# Side-chain changes in a minibinder against a winged helix-turn-helix domain

The surface covered by the binder had two parts: a helical face, where lysines and an arginine surrounded a small nonpolar patch, and a neighbouring stretch of strand and loop that presented a tryptophan. It belonged to a winged helix-turn-helix domain-containing protein from Hyphomicrobiales, and the binder was a three-helix protein of 78 residues. All structures and binding effects described here were model predictions, which experiments might not reproduce.

Target sequence: MQPDCTCPVCGSSVTEIPVTILPERGMVVANGRFANLTGHEMLILQRLAEVFPRVLSKEAALEWMYQFNPDEEPEIKIIDVYVCKVRKKLAPIGVRIDTLWGKGYALAISSKPQIVSEAA

Starting binder sequence: DEEMELFLEFLEYVKKKDLPEKAEKFLEFYQRYLEFMRNGPDDDEEFEKLALELAGIKQEIDAEFAKFQEAREKEKNN

Co-folded model of the target and the binder:
Amino acid sequence: MQPDCTCPVCGSSVTEIPVTILPERGMVVANGRFANLTGHEMLILQRLAEVFPRVLSKEAALEWMYQFNPDEEPEIKIIDVYVCKVRKKLAPIGVRIDTLWGKGYALAISSKPQIVSEAA
Amino acid sequence: DEEMELFLEFLEYVKKKDLPEKAEKFLEFYQRYLEFMRNGPDDDEEFEKLALELAGIKQEIDAEFAKFQEAREKEKNN
């Protein structure tokens, strides 16, 4: 909590803006902006968010994405491709992904993302 | 920053164990990877082709990096 950041003009508290993920809409919101992700891109982002701040291994990401379609599981390097695509789409909204060589990937952000499900 | 310093340490490890050609290949990859992250092509097909090419080389790096880290940990433990 950042209790002592007060705007001298408007008097409101200034807090960190969390990253919000809306999986059913394929949408990520941060820093007053948004980005749209495809199905596979969203799956990998959701897992990165769930394990934050820990590293997500490529093996774990692949298992997560294809757990219901194991016969369609591609080569592990496809995780690197999906991460590149997610990075490209999230850079404009200030959400970064770190590469941990030999281990996997982690979100490079200040706090755990909120995942908001639209209940039916 | 810390990841770059660790990668440079990794390249020295590769030089000491292997021919300098492999270390040069990995350095060239690292430079291409950084440039791709900054200025990757806007075209989706071109972007995906390049990302897949880089991913192929990254598999080699990840495998060697795992060995490097195991060696590094053994030296720390005794």

In the starting complex, binder residues F7, F29, Y30, Y33, K58, I61 and F65 gathered around target W101. Binder F36, F47, A51 and L52 covered the helical face around target V81 and C84, while the binder loop at P41 and D42 made backbone hydrogen bonds with target K88. Both chains happened to carry a lysine at position 58.

Each variant was made from, and compared with, the best design so far, termed the reference. Initially this was the starting binder.

## Y33F, L52W and G56Q

When Y33F, L52W and G56Q were introduced into the reference, predicted binding held about steady. Without its hydroxyl, binder residue 33 in helix 2 lost its hydrogen bonds to target R87 and T99, but its ring still lay against W101. In helix 3, W52 added contact with target I78, and Q56 hydrogen-bonded to target K77. Either the hydroxyl mattered little or these gains offset its loss. The changes were not carried forward.

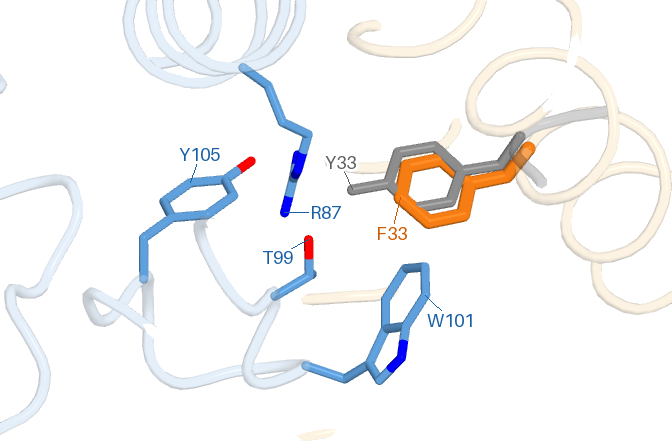
Y33F beside target R87, T99, W101 and Y105, with the old side chain in gray, the new one in orange and target residues in blue. These views use one predicted model apiece and draw its polar contacts as dashes; only those that persist from model to model count as bonds in the text.

## A55I, K58R and Q69E

Engineered into helix 3 of the reference, A55I, K58R and Q69E greatly loosened modelled binding and were discarded. Binder I55 reached target D80, R58 retained the lysine's contacts, and E69 formed a salt bridge with target K103. Elsewhere, despite gains at target K88 and V81, binder F36 and A51 left target C84, and binder E48 lost its salt bridge to target K85. The bulkier side chains may have unsettled the fit on the helical face.

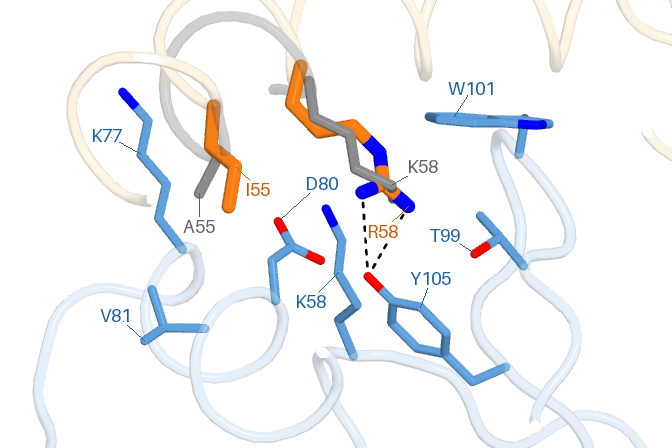
K58R and A55I among target K58, K77, D80, V81, W101 and Y105.

## L52F and Q69E

The variant carrying L52F and Q69E showed essentially unchanged binding in the prediction and was not adopted. Binder F52 stayed on target V81 but lost the leucine's contact with K77, while E69 only grazed target K103. Position 52 thus seemed to accept aromatic rings without clear benefit. The tolerance of Q69E here suggested that A55I or K58R lay behind the preceding loss.

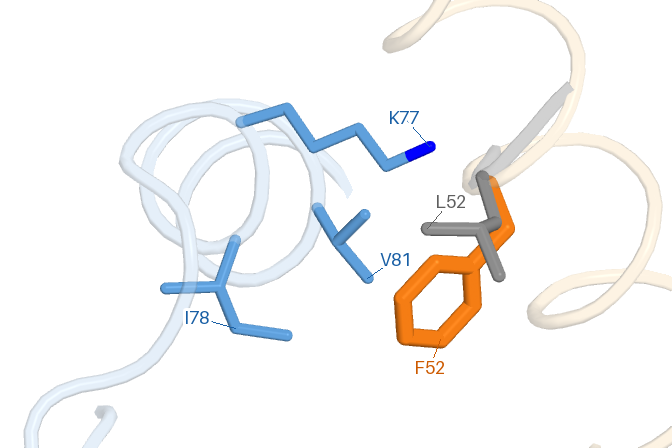
L52F beside target K77, I78 and V81.

## Y30L and Y33L

Relative to the reference, the variant with Y30L and Y33L was predicted to bind far worse, and it was set aside. Both helix 2 tyrosines had rested against target W101, with Y33 also hydrogen-bonded to target R87 and T99. The variant could not be placed reliably, so its contacts were unknown. Since phenylalanine had been tolerated at position 33, the loss of flat aromatic surface seemed a likelier cause than the loss of those hydrogen bonds.

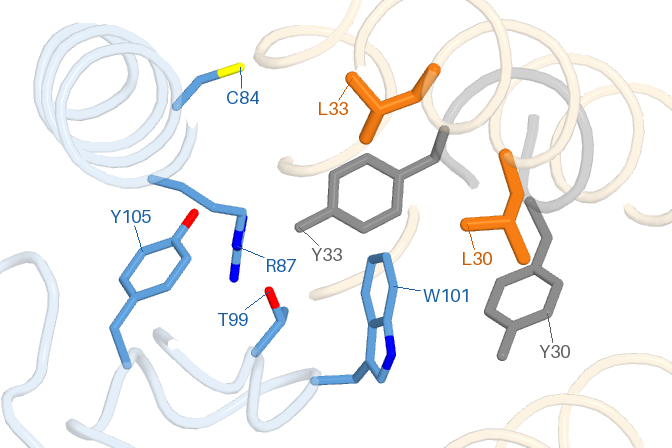
Y33L and Y30L with target C84, R87, T99, W101 and Y105.

## E3R, A55N and D62N

With E3R, A55N and D62N in place, the modelled binder fell far short of the reference, which was retained. No dependable bound arrangement emerged. Previously, binder E3 in helix 1 had sat near the like charge of target D98, and A55 had touched target K77. Binder D62 in helix 3 had paired with target K58 and hydrogen-bonded to the backbone of G102. Neutralizing this aspartate was a plausible cost, although not separable from the other changes.

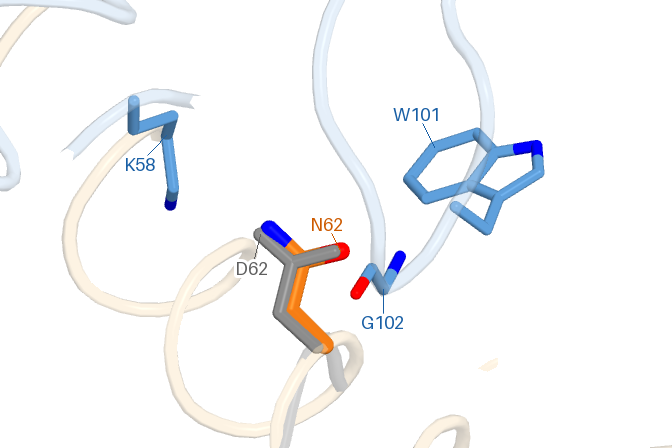
D62N near target K58, W101 and G102, with the variant laid onto the earlier design's pose.

## G56Q, K58L and F65M

The helix 3 changes G56Q, K58L and F65M severely compromised predicted affinity and were dropped. The position of this variant on the target was uncertain. Binder K58 had lain along target W101, formed a salt bridge with D80 and hydrogen-bonded to Y105, and leucine could supply neither polar interaction. F65M also removed a ring from beside target W101. These two changes were stronger suspects than the previously tolerated G56Q.

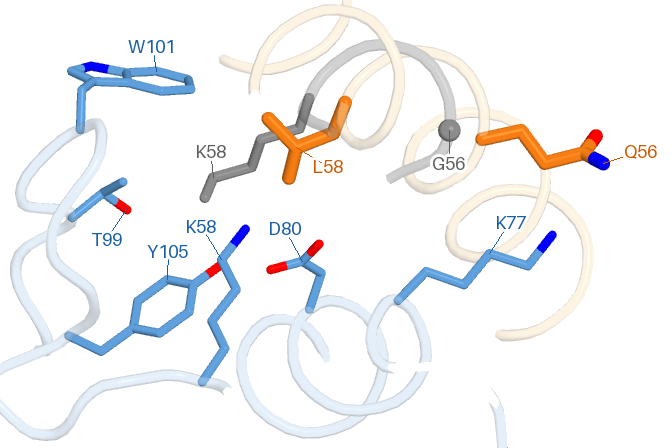
K58L and G56Q with target K58, K77, D80, W101 and Y105.

## L52I and F65L

When L52I and F65L were introduced, computed binding declined sharply, and the reference stood. Binder L52 had covered target K77 and V81, and F65 had met target W101, but the variant yielded no trustworthy complex. Both replacements were nonpolar, so hydrophobicity alone appeared insufficient. The ring at position 65 may have been needed, or the β-branched isoleucine may have suited helix 3 poorly.

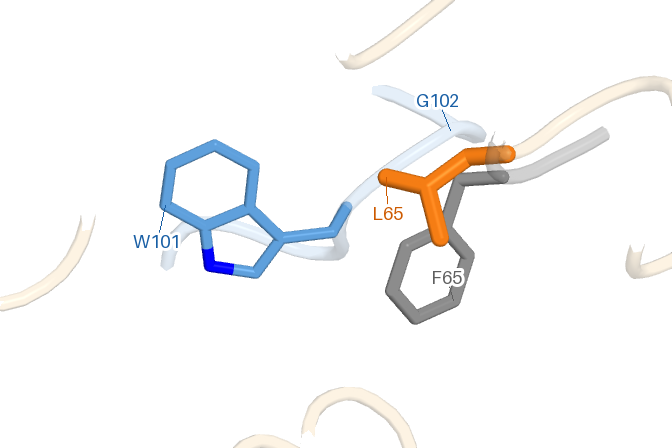
F65L beside target W101 and G102.

## F29L and F47W

Built into the reference, F29L and F47W greatly weakened predicted binding, and neither was kept. Binder F29 in helix 2 had bordered target W101, while F47, early in helix 3, had nestled among target C84, K85 and K88. Leucine could have left a gap at the first site, or tryptophan could have crowded the second, but the variant's placement was too uncertain to tell.

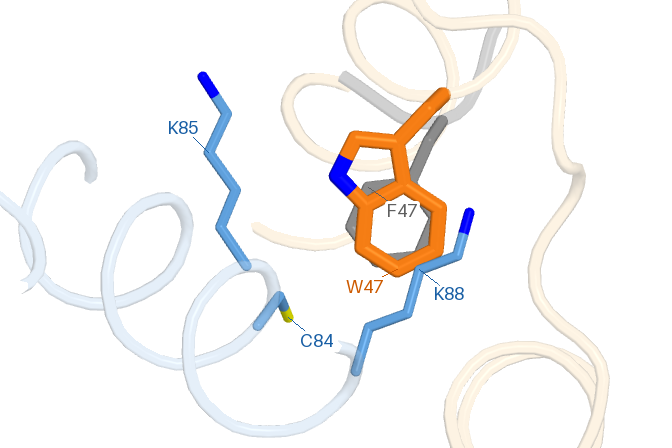
F47W among target C84, K85 and K88.

## E3D and D42E

The variant with E3D and D42E showed poorer modelled binding and was rejected. The shorter binder D3 no longer approached the like charge of target D98, but found no steady partner. In the binder loop, E42 preserved the backbone hydrogen bond with target K88. Farther away, binder A51 lost contact with target V81. Both changes conserved charge, and the local contacts did not clearly explain the decline.

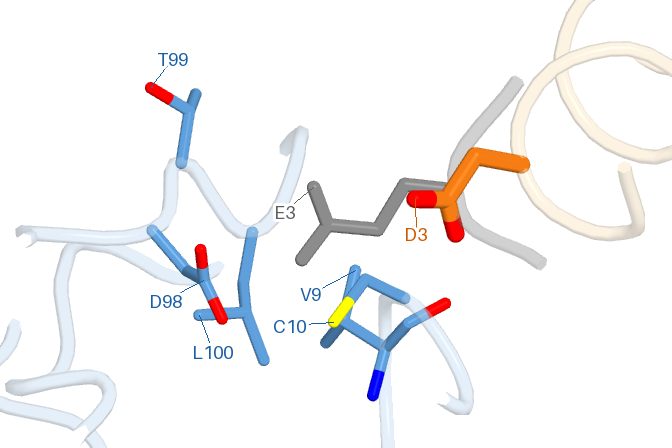
E3D with target V9, C10, D98, T99 and L100.

## E3M, Y33N and K58V

Compared with the reference, a binder bearing E3M, Y33N and K58V was expected to bind far worse and went no further. It had no well-defined position on the target. Methionine removed the charge near target D98, but asparagine took a ring away from target W101, and valine could not reproduce the lysine's bonds to target D80 and Y105. Any relief of repulsion was probably outweighed by one or both of those losses.

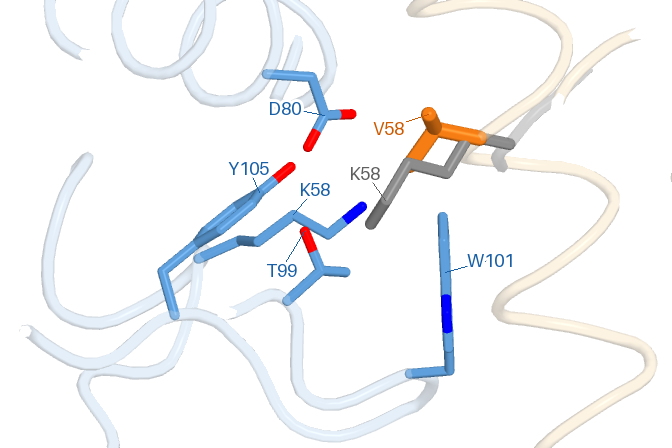
Binder K58V facing target K58, D80, T99, W101 and Y105.

## D42M, A55E and Q69E

With D42M, A55E and Q69E in place, the binder was predicted to underperform the reference by a wide margin, and the changes were abandoned. No reliable complex was obtained. Binder D42 had engaged target K88 through a backbone hydrogen bond, A55 had sat against target K77, and Q69 had been peripheral. Isoleucine, asparagine and glutamate at position 55 had now all accompanied large losses, suggesting limited room there, although none was tested alone.

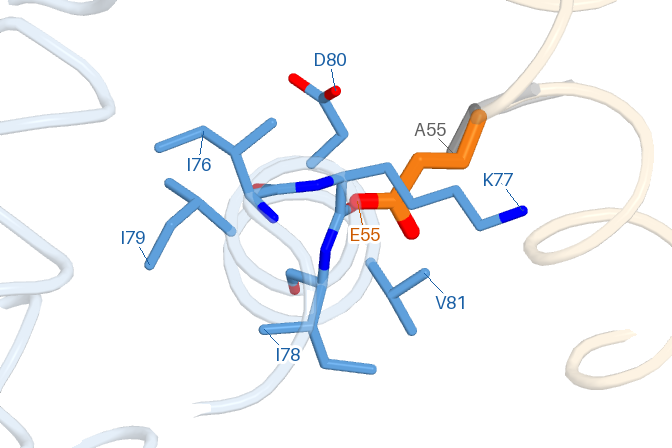
A55E beside target residues I76 to V81, with the variant laid onto the earlier design's pose.

## M37L, G56E and Q69L

Together, M37L, G56E and Q69L greatly boosted predicted affinity, and this variant became the reference. Binder L37 in helix 2 lay against target R87, as methionine had. Where glycine had scarcely reached target K77, E56 ran alongside it and formed a salt bridge. L69 turned a glancing contact into packing against target K103.

The gain plausibly reflected the two ways of engaging a lysine, through its terminal charge and through its hydrocarbon stem. Replacing glycine may also have steadied helix 3. No change could be credited individually.

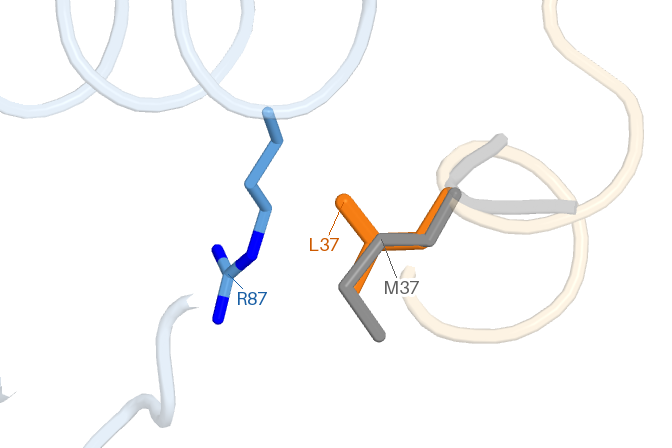
M37L beside target R87.

## F47E and Q59Y

When F47E and Q59Y entered the new reference, modelled binding declined, so neither was retained. Binder E47 formed salt bridges with target K88 and K89, but gave up C84 and approached the like charge of target E41. Binder Y59 touched target I76 as well as K77. The binder shifted and, despite some new packing, lost the contact of F29 with target W101 and the hydrogen bonds from E3 to target W101 and from Y33 to target T99. The added ion pairs apparently did not repay the disturbed fit.

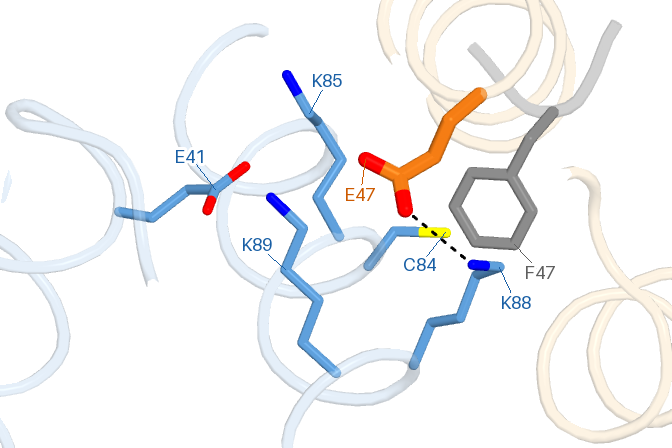
F47E among target E41, C84, K85, K88 and K89.

## F7Y and Y13W

Engineered into helix 1, F7Y and Y13W tightened predicted binding, and both passed into the reference. Binder Y7 lay against target W101, as phenylalanine had, and residue 13 made no steady target contact before or after. Elsewhere, binder A55 regained the packing on target K77 seen in the starting complex. The contacts explained little, and a subtle adjustment of the helical bundle remained only a possibility.

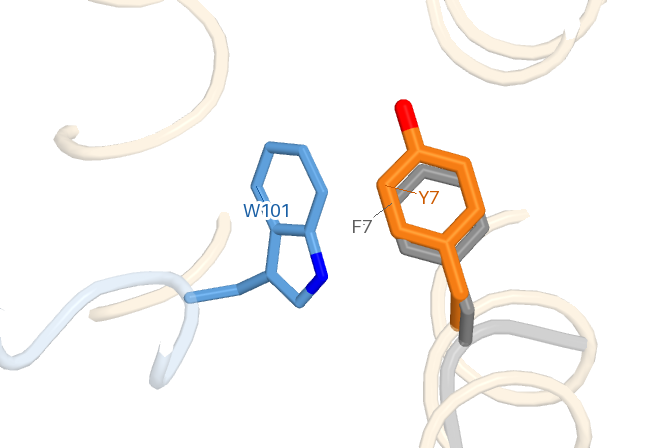
F7Y beside target W101.

## Y7W, F29W and D42Q

The variant combining Y7W, F29W and D42Q showed far poorer computed binding and was discarded. It could not be seated on the target with confidence. Binder Y7 and F29 had both flanked target W101, and larger indole rings may have overfilled that space. D42Q also altered the loop that met target K88 and could have contributed.

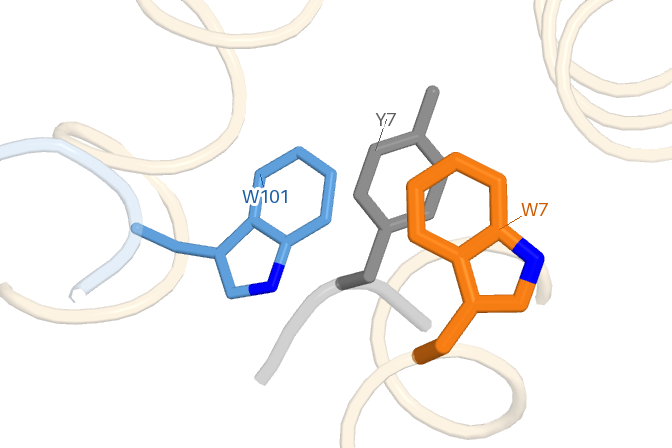
Y7W beside target W101.

## Y7F and P41I

Relative to the reference, the variant with Y7F and P41I was predicted to bind far worse and was not adopted. Binder F7 still touched target W101, and I41 kept its backbone hydrogen bond with target K88, but the neighbouring binder D42 lost its own. Because earlier references had carried F7, suspicion fell on the loss of proline, whose rigidity may have shaped the loop. A cost from the reversion at position 7 could not be excluded.

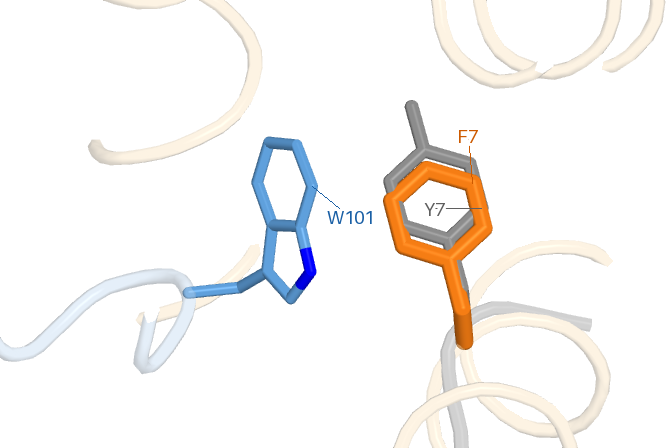
Y7F beside target W101.

## F36L, D43W and L69E

With F36L, D43W and L69E in place, the binder appeared in the prediction to underperform the reference, which was kept. Binder L36 in helix 2 still met target C84. In the loop, W43 found no steady partner where aspartate had brushed target K88, and E69 forfeited the leucine's packing on target K103. Binder E3 moved from target W101 to T99, F29 left target W101, and Y33 lost its hydrogen bond to target T99. The cost may therefore have been spread across the interface.

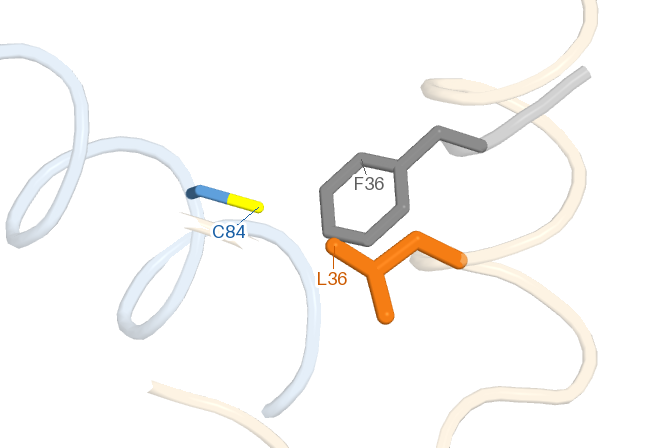
F36L beside target C84.

## Y33H, Q59W and D62S

The changes Y33H, Q59W and D62S severely reduced predicted affinity, leaving the reference unaltered. No credible bound arrangement was found. Histidine offered target W101 a smaller, more polar ring, tryptophan added bulk where binder Q59 had touched target K77, and serine could not maintain the salt bridge to target K58. The result echoed that of the variant containing D62N, although neither isolated position 62.

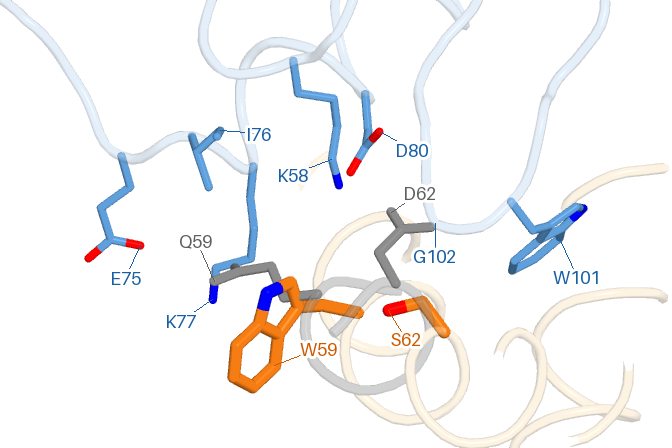
D62S and Q59W with target K58, I76, K77, D80, W101 and G102.

## The resulting design and the preferences of the target

The best design overall carried F7Y, Y13W, M37L, G56E and Q69L, and was predicted to bind far better than the starting binder, through a confidently modelled interface.

Final binder sequence: DEEMELYLEFLEWVKKKDLPEKAEKFLEFYQRYLEFLRNGPDDDEEFEKLALELAEIKQEIDAEFAKFLEAREKEKNN

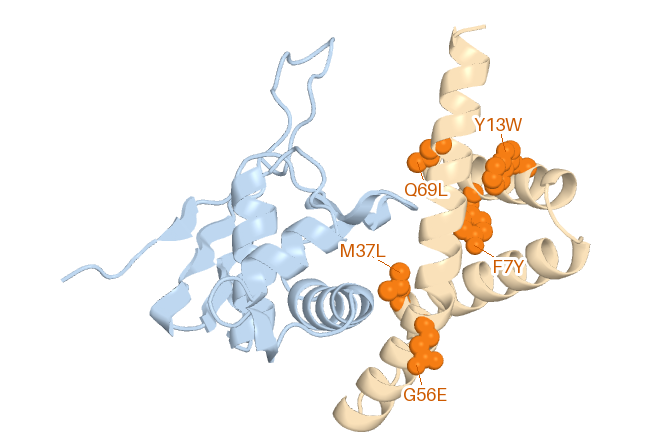
The whole final complex, with the target in pale blue, the binder in pale orange and the side chains that differ from the start as orange spheres.

Because changes always came in groups, preferences at single positions remained inferences. The predictions favored a close-fitting aromatic enclosure for target W101, built from binder Y7, F29, Y30, F65 and tyrosine or phenylalanine at position 33. Beside it, they favored complementary charges, with binder K58 facing target D80 and binder D62 facing target K58, along with leucine at binder position 69 against target K103.

On the helical face, the favored binder covered target C84 with F36, F47 and A51, met target V81 with leucine or an aromatic residue at position 52, and laid L37 against target R87. It offered target K77 a small residue at position 55 and a glutamate at 56, and kept P41 and D42 in the loop beside target K88. The predictions argued against shrinking the aromatic enclosure or enlarging it with tryptophans, neutralizing binder positions 58 and 62, adding bulk at 55, and trading nonpolar packing for extra salt bridges.